Substitutions in a nanobody against a bacterial transcriptional repressor

The target is a bacterial transcriptional repressor: MSADLAELHHIADRRLRDATLVYTKGRRELVELLAGLTRPATMPELLELRPRLTQSSMYRNMTDLETVGVVQKVVGADDRTRYELAEDLIGHHHHSICTRCGAVDDFVVPARTEKTLEAALAKALGDSGFQPTGHRLDVVGVCASCS

The starting nanobody, numbered sequentially along its chain, is: EVQLVESGGGVVQPGGSLRLSCAASGFSIFFRNMYWYRQAAGIERELIASIVGLLPAEYVDSVKGRFTISRDNSENTMYLQMNSLRAEDTGLYYCARESRGDGRPLEISESEIDYWGQGTLVTVSS

Co-folded model of the target and the binder:
Amino acid sequence: MSADLAELHHIADRRLRDATLVYTKGRRELVELLAGLTRPATMPELLELRPRLTQSSMYRNMTDLETVGVVQKVVGADDRTRYELAEDLIGHHHHSICTRCGAVDDFVVPARTEKTLEAALAKALGDSGFQPTGHRLDVVGVCASCS
Amino acid sequence: EVQLVESGGGVVQPGGSLRLSCAASGFSIFFRNMYWYRQAAGIERELIASIVGLLPAEYVDSVKGRFTISRDNSENTMYLQMNSLRAEDTGLYYCARESRGDGRPLEISESEIDYWGQGTLVTVSS
């Protein structure tokens, strides 16, 4: 279940307020930037897209947004941190990671296949006492540009 | 393989309505910026509507208030609901996918489109 932009702003505002933080214009602008992207982005990529933003303010705002669960980090094979909106805001998805250039892209798996995967994982964990709350799946390989 | 297939075009009276579909395969439409374009005879193709990430849909002035773009992620299909159709809306309607973009609605050039559909013809005549 994905949020639209107005709902996204409302949720971000609420999560920041619950942490005694303010949903400033700068944080709102970062959320809107991330909402328009189709893949996780590195800090340099975000700064290129919005050159009026400063690196120090973007790092501070991104840290606070991550702390309250609005943003999540993804690390590619190039060891560069990428940022995207959190899964509960944009929907369950997975990442493909290029082992040659480090590119990270989003993809979805059909819901029926997700249920089969979750059942298989639950069976494998069955007698451990572990209580799963989710899963993350990365597919590693070589992207089209590096092939 | 990536494919975009438009459907739903036809002949309609002025003031009428049509709903166009753009069925996508080979990628998830949710994670791509998508656009509707149209082309009248003898004129360059023009962008008319965009759906970019989670940003609000945007429309050019000539269709704003009459056309509504939407997505159905379970059907992997984008739609264009066209109401209050006019003779000047006649043309070939295309859906288009951006290769990679910065998330700015209606600011895309055609050089940033990596896939086009074949088009569906809309004719508005009395």

Every structure and binding outcome described here comes from computation rather than measurement.

What happens when the binder's CDR2 takes G53I+L54D? The variant ranks far lower than the start, which remains the incumbent. Binder G53 only grazes target A35 and G36, while binder L54 makes a main-chain hydrogen bond with A35. The variant cannot be placed reliably on the target, so its contacts are unknown. A branched side chain may crowd this close approach, or a charge may be unwelcome there.

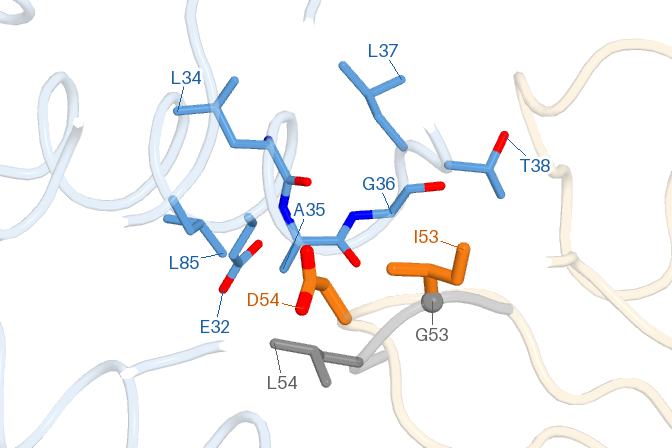
G53I+L54D is laid onto the earlier pose near target A35, G36 and L85, with old side chains gray, new ones orange and target residues blue. These views use one predicted model apiece and draw its polar contacts as dashes; the text goes by what most predictions agree on, which may be fewer bonds.

How does F31S+L55F compare? It is predicted to weaken binding greatly. In the incumbent, F31 of CDR1 rests against target H93, D106, F107 and V108, and L55 of CDR2 meets target L5 and G36. No dependable complex emerges for the variant. Serine gives up a broad ring surface and phenylalanine adds bulk, so either could be responsible.

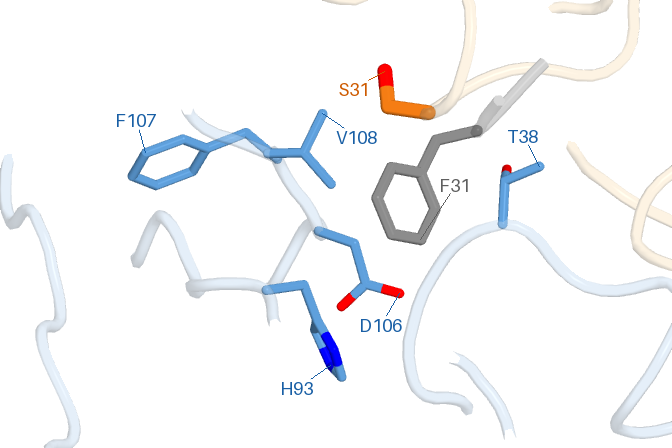
F31S is shown with target H93, D106, F107 and V108.

What about larger aromatic side chains, with F31W+G53Y? This pair also ranks far lower, and its position on the target is uncertain. Tryptophan may outgrow the site beside target H93 and V108, and tyrosine may not fit where glycine skims target A35 and G36.

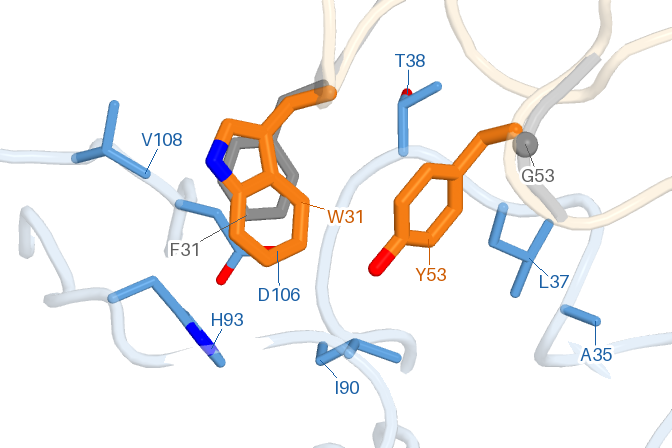
F31W+G53Y is laid onto the earlier pose beside target A35, I90, H93 and V108.

What does N33A do in CDR1? It is predicted to strengthen binding greatly, and this variant becomes the incumbent. The asparagine presses against target T38, whereas alanine hardly reaches it. Elsewhere, binder F31 gains contact with target I90, while binder L55 and D102 lose their contacts with target L5 and L49, respectively. One reading is that the polar amide is an obstacle here, and a smaller residue lets CDR1 settle more comfortably.

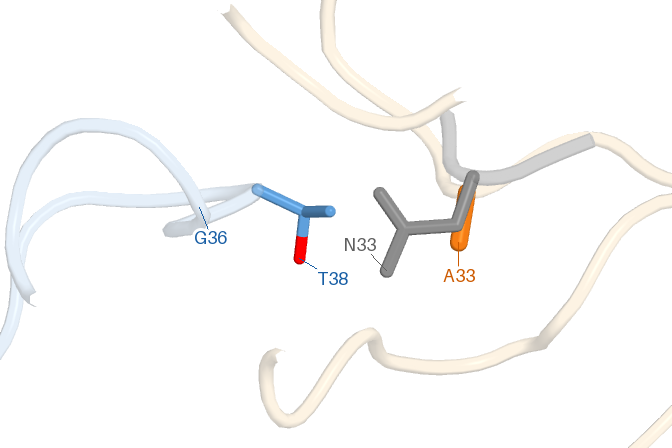
N33A appears beside target G36 and T38.

Where does L54V+G103S rank? It falls far below the incumbent, with no trustworthy binding arrangement. Beforehand, binder L54 touches target A3 and hydrogen-bonds to the backbone of target A35, and G103 of CDR3 brushes target G36. Valine branches close to the main chain and serine allows fewer backbone shapes than glycine, so either might distort its loop.

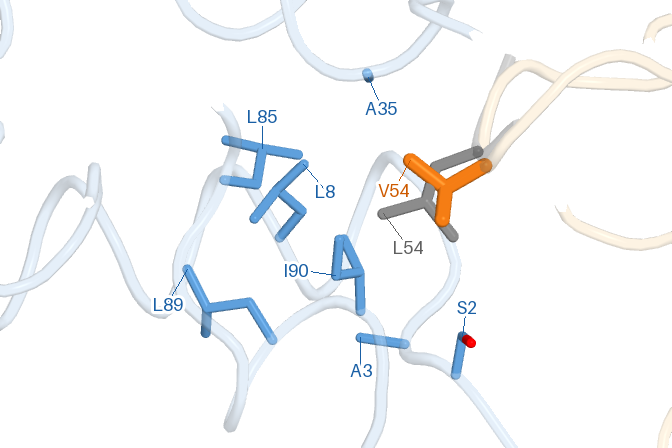
L54V is shown among target A3, L8, A35 and I90.

Suppose CDR1 takes S28I+F31K: what follows? Predicted binding weakens sharply, and the new contacts cannot be assigned. In the incumbent, binder S28 lies against target V108, and binder F31 spans target I90, H93, D106 and V108. Lysine could in principle pair with D106, but a flexible, charged chain is probably a poor replacement for a ring beside I90 and V108. The isoleucine may contribute too.

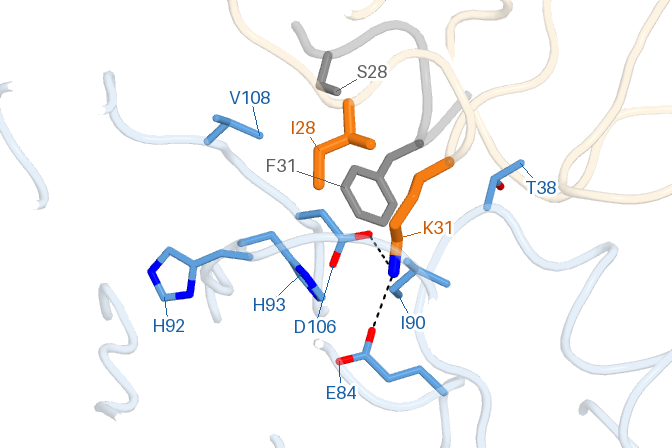
S28I+F31K is shown with target I90, H93, D106 and V108.

How does the binder fare with A33L+L55Y? It ranks far lower and has no reliable placement. Binder A33 scarcely meets target T38, and binder L55 lies over target A35 and G36. Leucine restores roughly the bulk of asparagine, which fits the idea that position 33 needs to be small, although the accompanying tyrosine prevents a clean test.

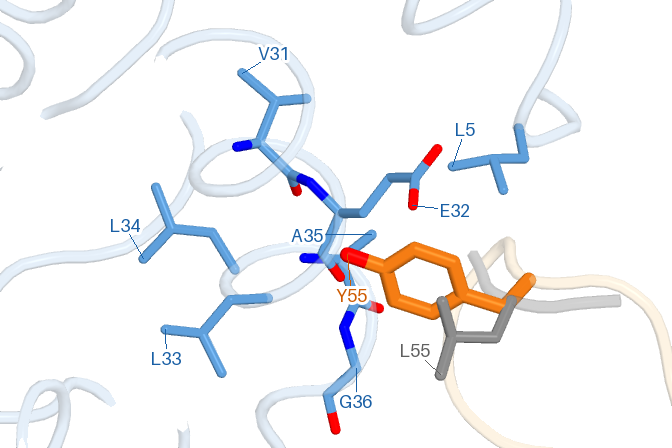
L55Y is laid onto the earlier pose near target L5, E32, A35 and G36.

What does L54Y do by itself? It is predicted to weaken binding greatly. Leucine touches target A3 and bonds to the backbone of target A35. Tyrosine keeps that bond, contacts target D4, L8, A35 and L85, and adds hydrogen bonds involving target S2 and L89; binder R100 also gains packing against target D105. These contacts do not explain the loss, a reminder that touching more of the target need not improve a design.

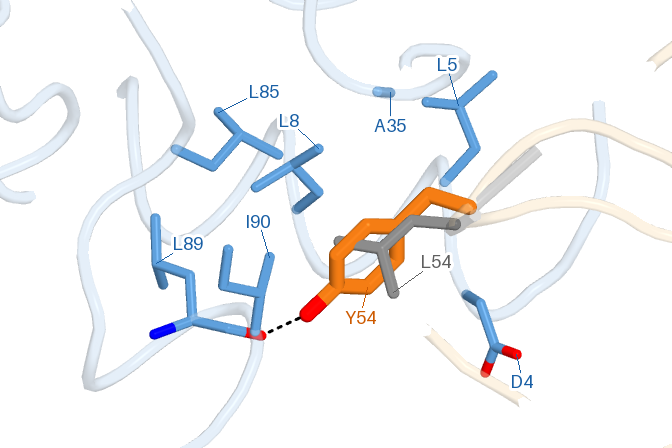
L54Y is shown among target D4, L8, A35, L85 and L89.

And what of S28D+F30V in CDR1? The variant ranks far lower. Aspartate keeps serine's contact with target V108 and adds a hydrogen bond to its backbone, but valine makes no lasting contact where phenylalanine reaches target I90. Losing that hydrophobic contact is a plausible cost, though the new charge could also matter.

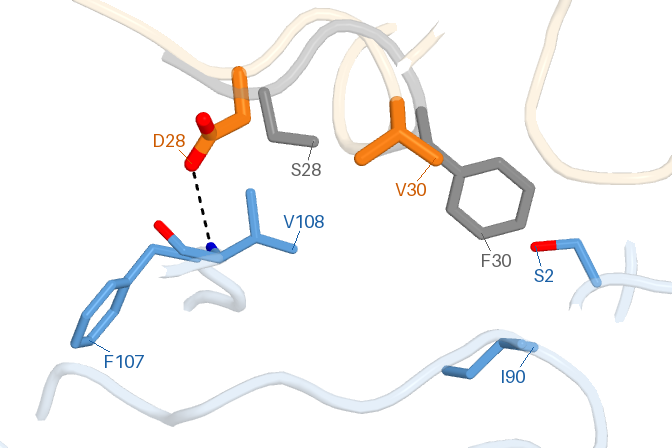
S28D+F30V appears with target S2, I90, F107 and V108.

What comes of F30M+R32L? This pair is predicted to weaken binding by a wide margin, leaving the complex poorly defined. Beforehand, binder F30 leans on target I90, and binder R32 only just reaches target T38. Methionine may not reproduce the ring's flat surface, or replacing arginine may unsettle CDR1; this round cannot separate the two.

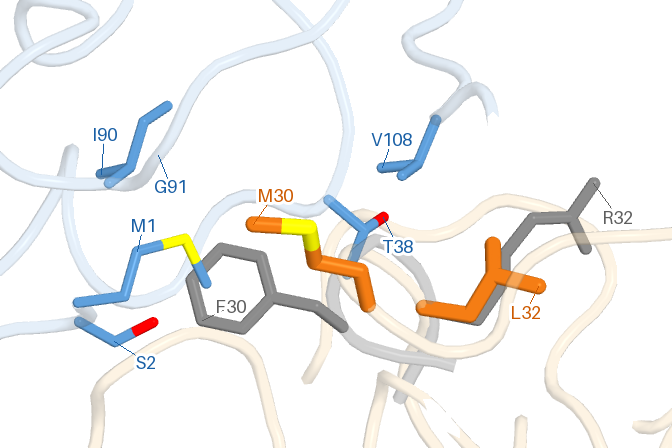
F30M+R32L is shown with target T38, I90 and V108.

How does CDR3 respond to E98G+G101L? The variant ranks higher and becomes the incumbent, with N33A retained. Position 98 has no persistent target contact before or after. Binder G101 offers only a backbone hydrogen bond to target T38. Leucine keeps it, adds main-chain pairing with T38, and nestles among target L37, R39, A41, E45 and L49.

Elsewhere, binder S28 and R100 gain hydrogen bonds to target V108 and T38, respectively, and binder V52 gains contact with target G36. Leucine plausibly suits its patch because even arginine and glutamate have nonpolar stems to lean on. Still, E98G may help by reshaping the loop, so the credit belongs to the pair.

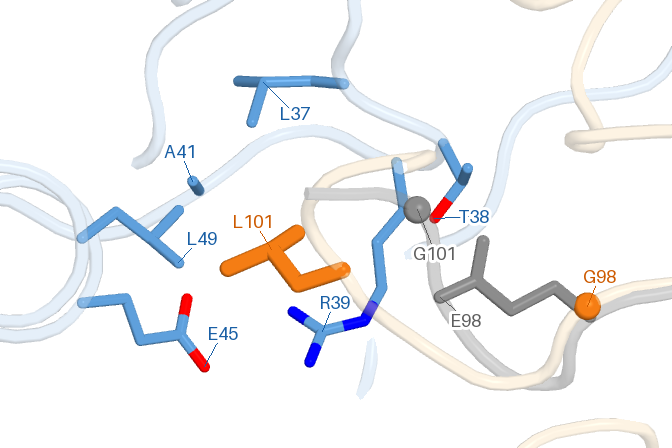
E98G+G101L is shown with the old binder laid onto the new pose, near target L37, T38, R39, A41, E45 and L49.

What is the effect of L55T? It is predicted to weaken binding. Leucine covers target A35 and G36, while threonine reaches only A35. Hydrogen bonds from binder S28 to target V108 and from binder G103 to target G36 also disappear. The shorter, more polar side chain seems to cover this surface less well, perhaps shifting the other loops.

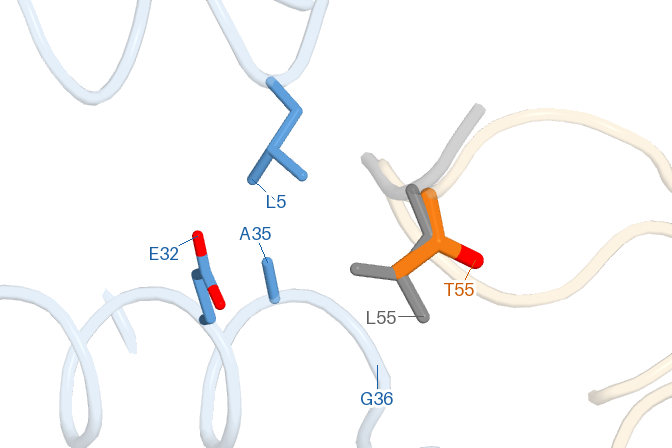
L55T appears beside target L5, E32, A35 and G36.

Where does S99T+P105G leave the design? It ranks higher, and both substitutions join the incumbent. Neither CDR3 position holds a stable contact with the target, before or after. Binder S28 trades its hydrogen bond to target V108 for packing, and binder R104 comes near the likewise positive target R50. These contacts do not account for the gain; a more favorable loop shape is one possibility.

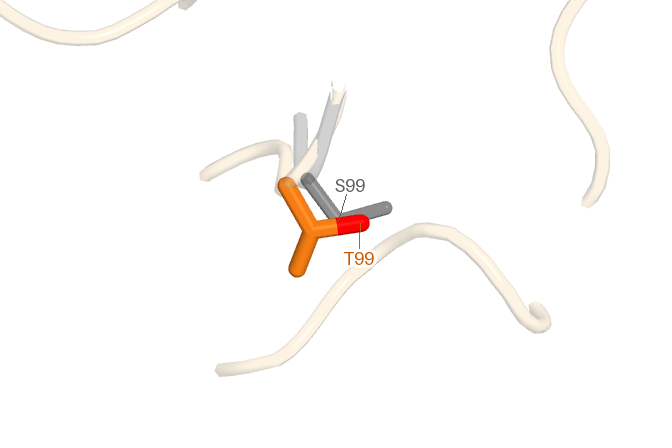
S99T is shown with no target residue near enough to draw.

What happens with F31P alone? Predicted binding weakens. Phenylalanine contacts target I90, H93, D106 and V108, whereas proline meets target T38 and D106. Binder S28 and F30 pick up packing against target F107 and V108, respectively, while binder L55 loses a contact with target L5. Proline probably lacks the reach to replace the aromatic ring, and it also constrains the backbone.

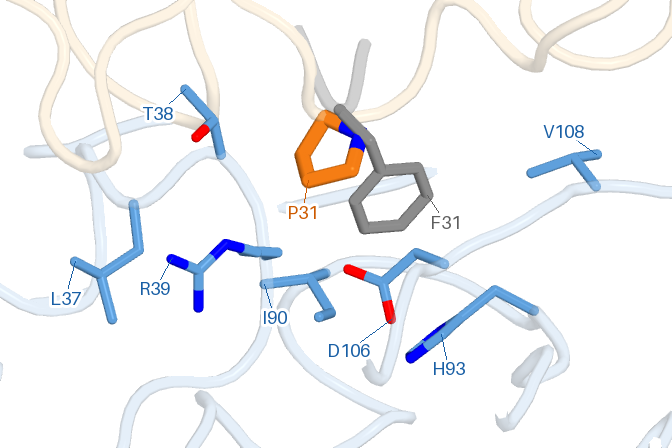
F31P is shown with target T38, I90, H93, D106 and V108.

How does V52A+R100M turn out? It ranks lower than the incumbent. Binder V52 sits against target G36, while alanine only skims target A35 and G36. Position 100 keeps its hydrogen bond to target T38, which uses the binder's backbone, but binder L55 loses touch with target L5. Looser CDR2 packing may be the cause, though an effect of methionine cannot be excluded.

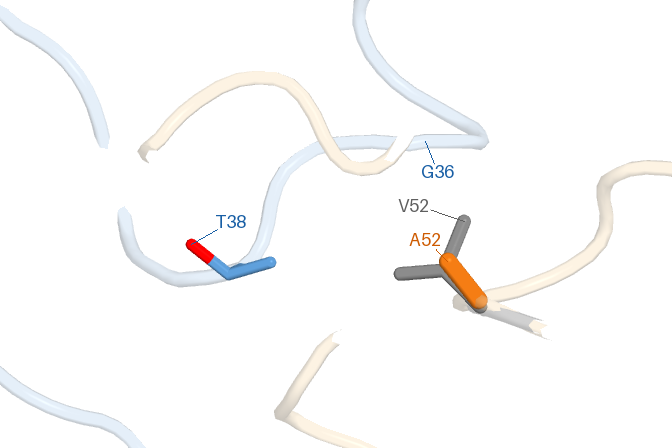
V52A appears beside target G36 and T38.

The best design overall carries N33A+E98G+S99T+G101L+P105G and ranks far higher than the start, with a confidently predicted interface: EVQLVESGGGVVQPGGSLRLSCAASGFSIFFRAMYWYRQAAGIERELIASIVGLLPAEYVDSVKGRFTISRDNSENTMYLQMNSLRAEDTGLYYCARGTRLDGRGLEISESEIDYWGQGTLVTVSS

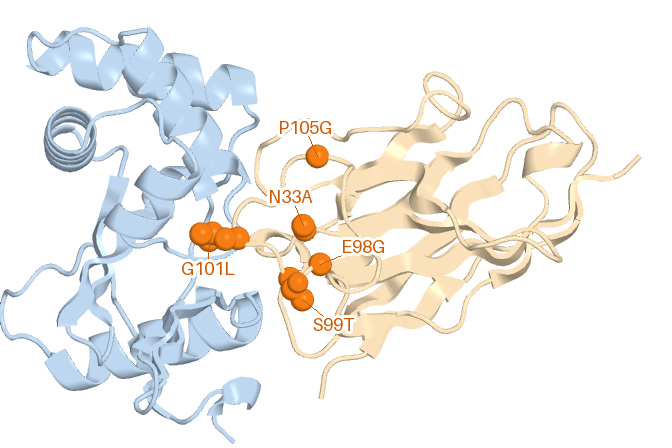
The whole final complex shows the target in pale blue and the binder in pale orange, with side chains that differ from the start as orange spheres.

What, then, does this target want from a binder? In CDR1, the predictions favor phenylalanine at 30, against target I90, and at 31, against target I90, H93, D106 and V108. They also favor a small residue at 33, where alanine gives the only gain traced to a single substitution. In CDR2, they favor glycine at 53 and aliphatic side chains around it: V52 on target G36, L54 on target L8 and I90 with its backbone bonded to target A35, and L55 and P56 on target L5.

In CDR3, the favored design sets L101 among target L37, R39, A41, E45 and L49, with backbone hydrogen bonds from binder R100 and L101 to target T38 and from binder G103 to target G36. Binder G98, T99 and G105 may support the loop indirectly, though all the CDR3 substitutions are tested only in pairs.

The predictions disfavor proline at binder position 31, tyrosine at 54 and threonine at 55. Less certainly, because the evidence comes from paired substitutions, they argue against charge at 31 or 54, bulk at 33 or 53, and loss of the ring at 30.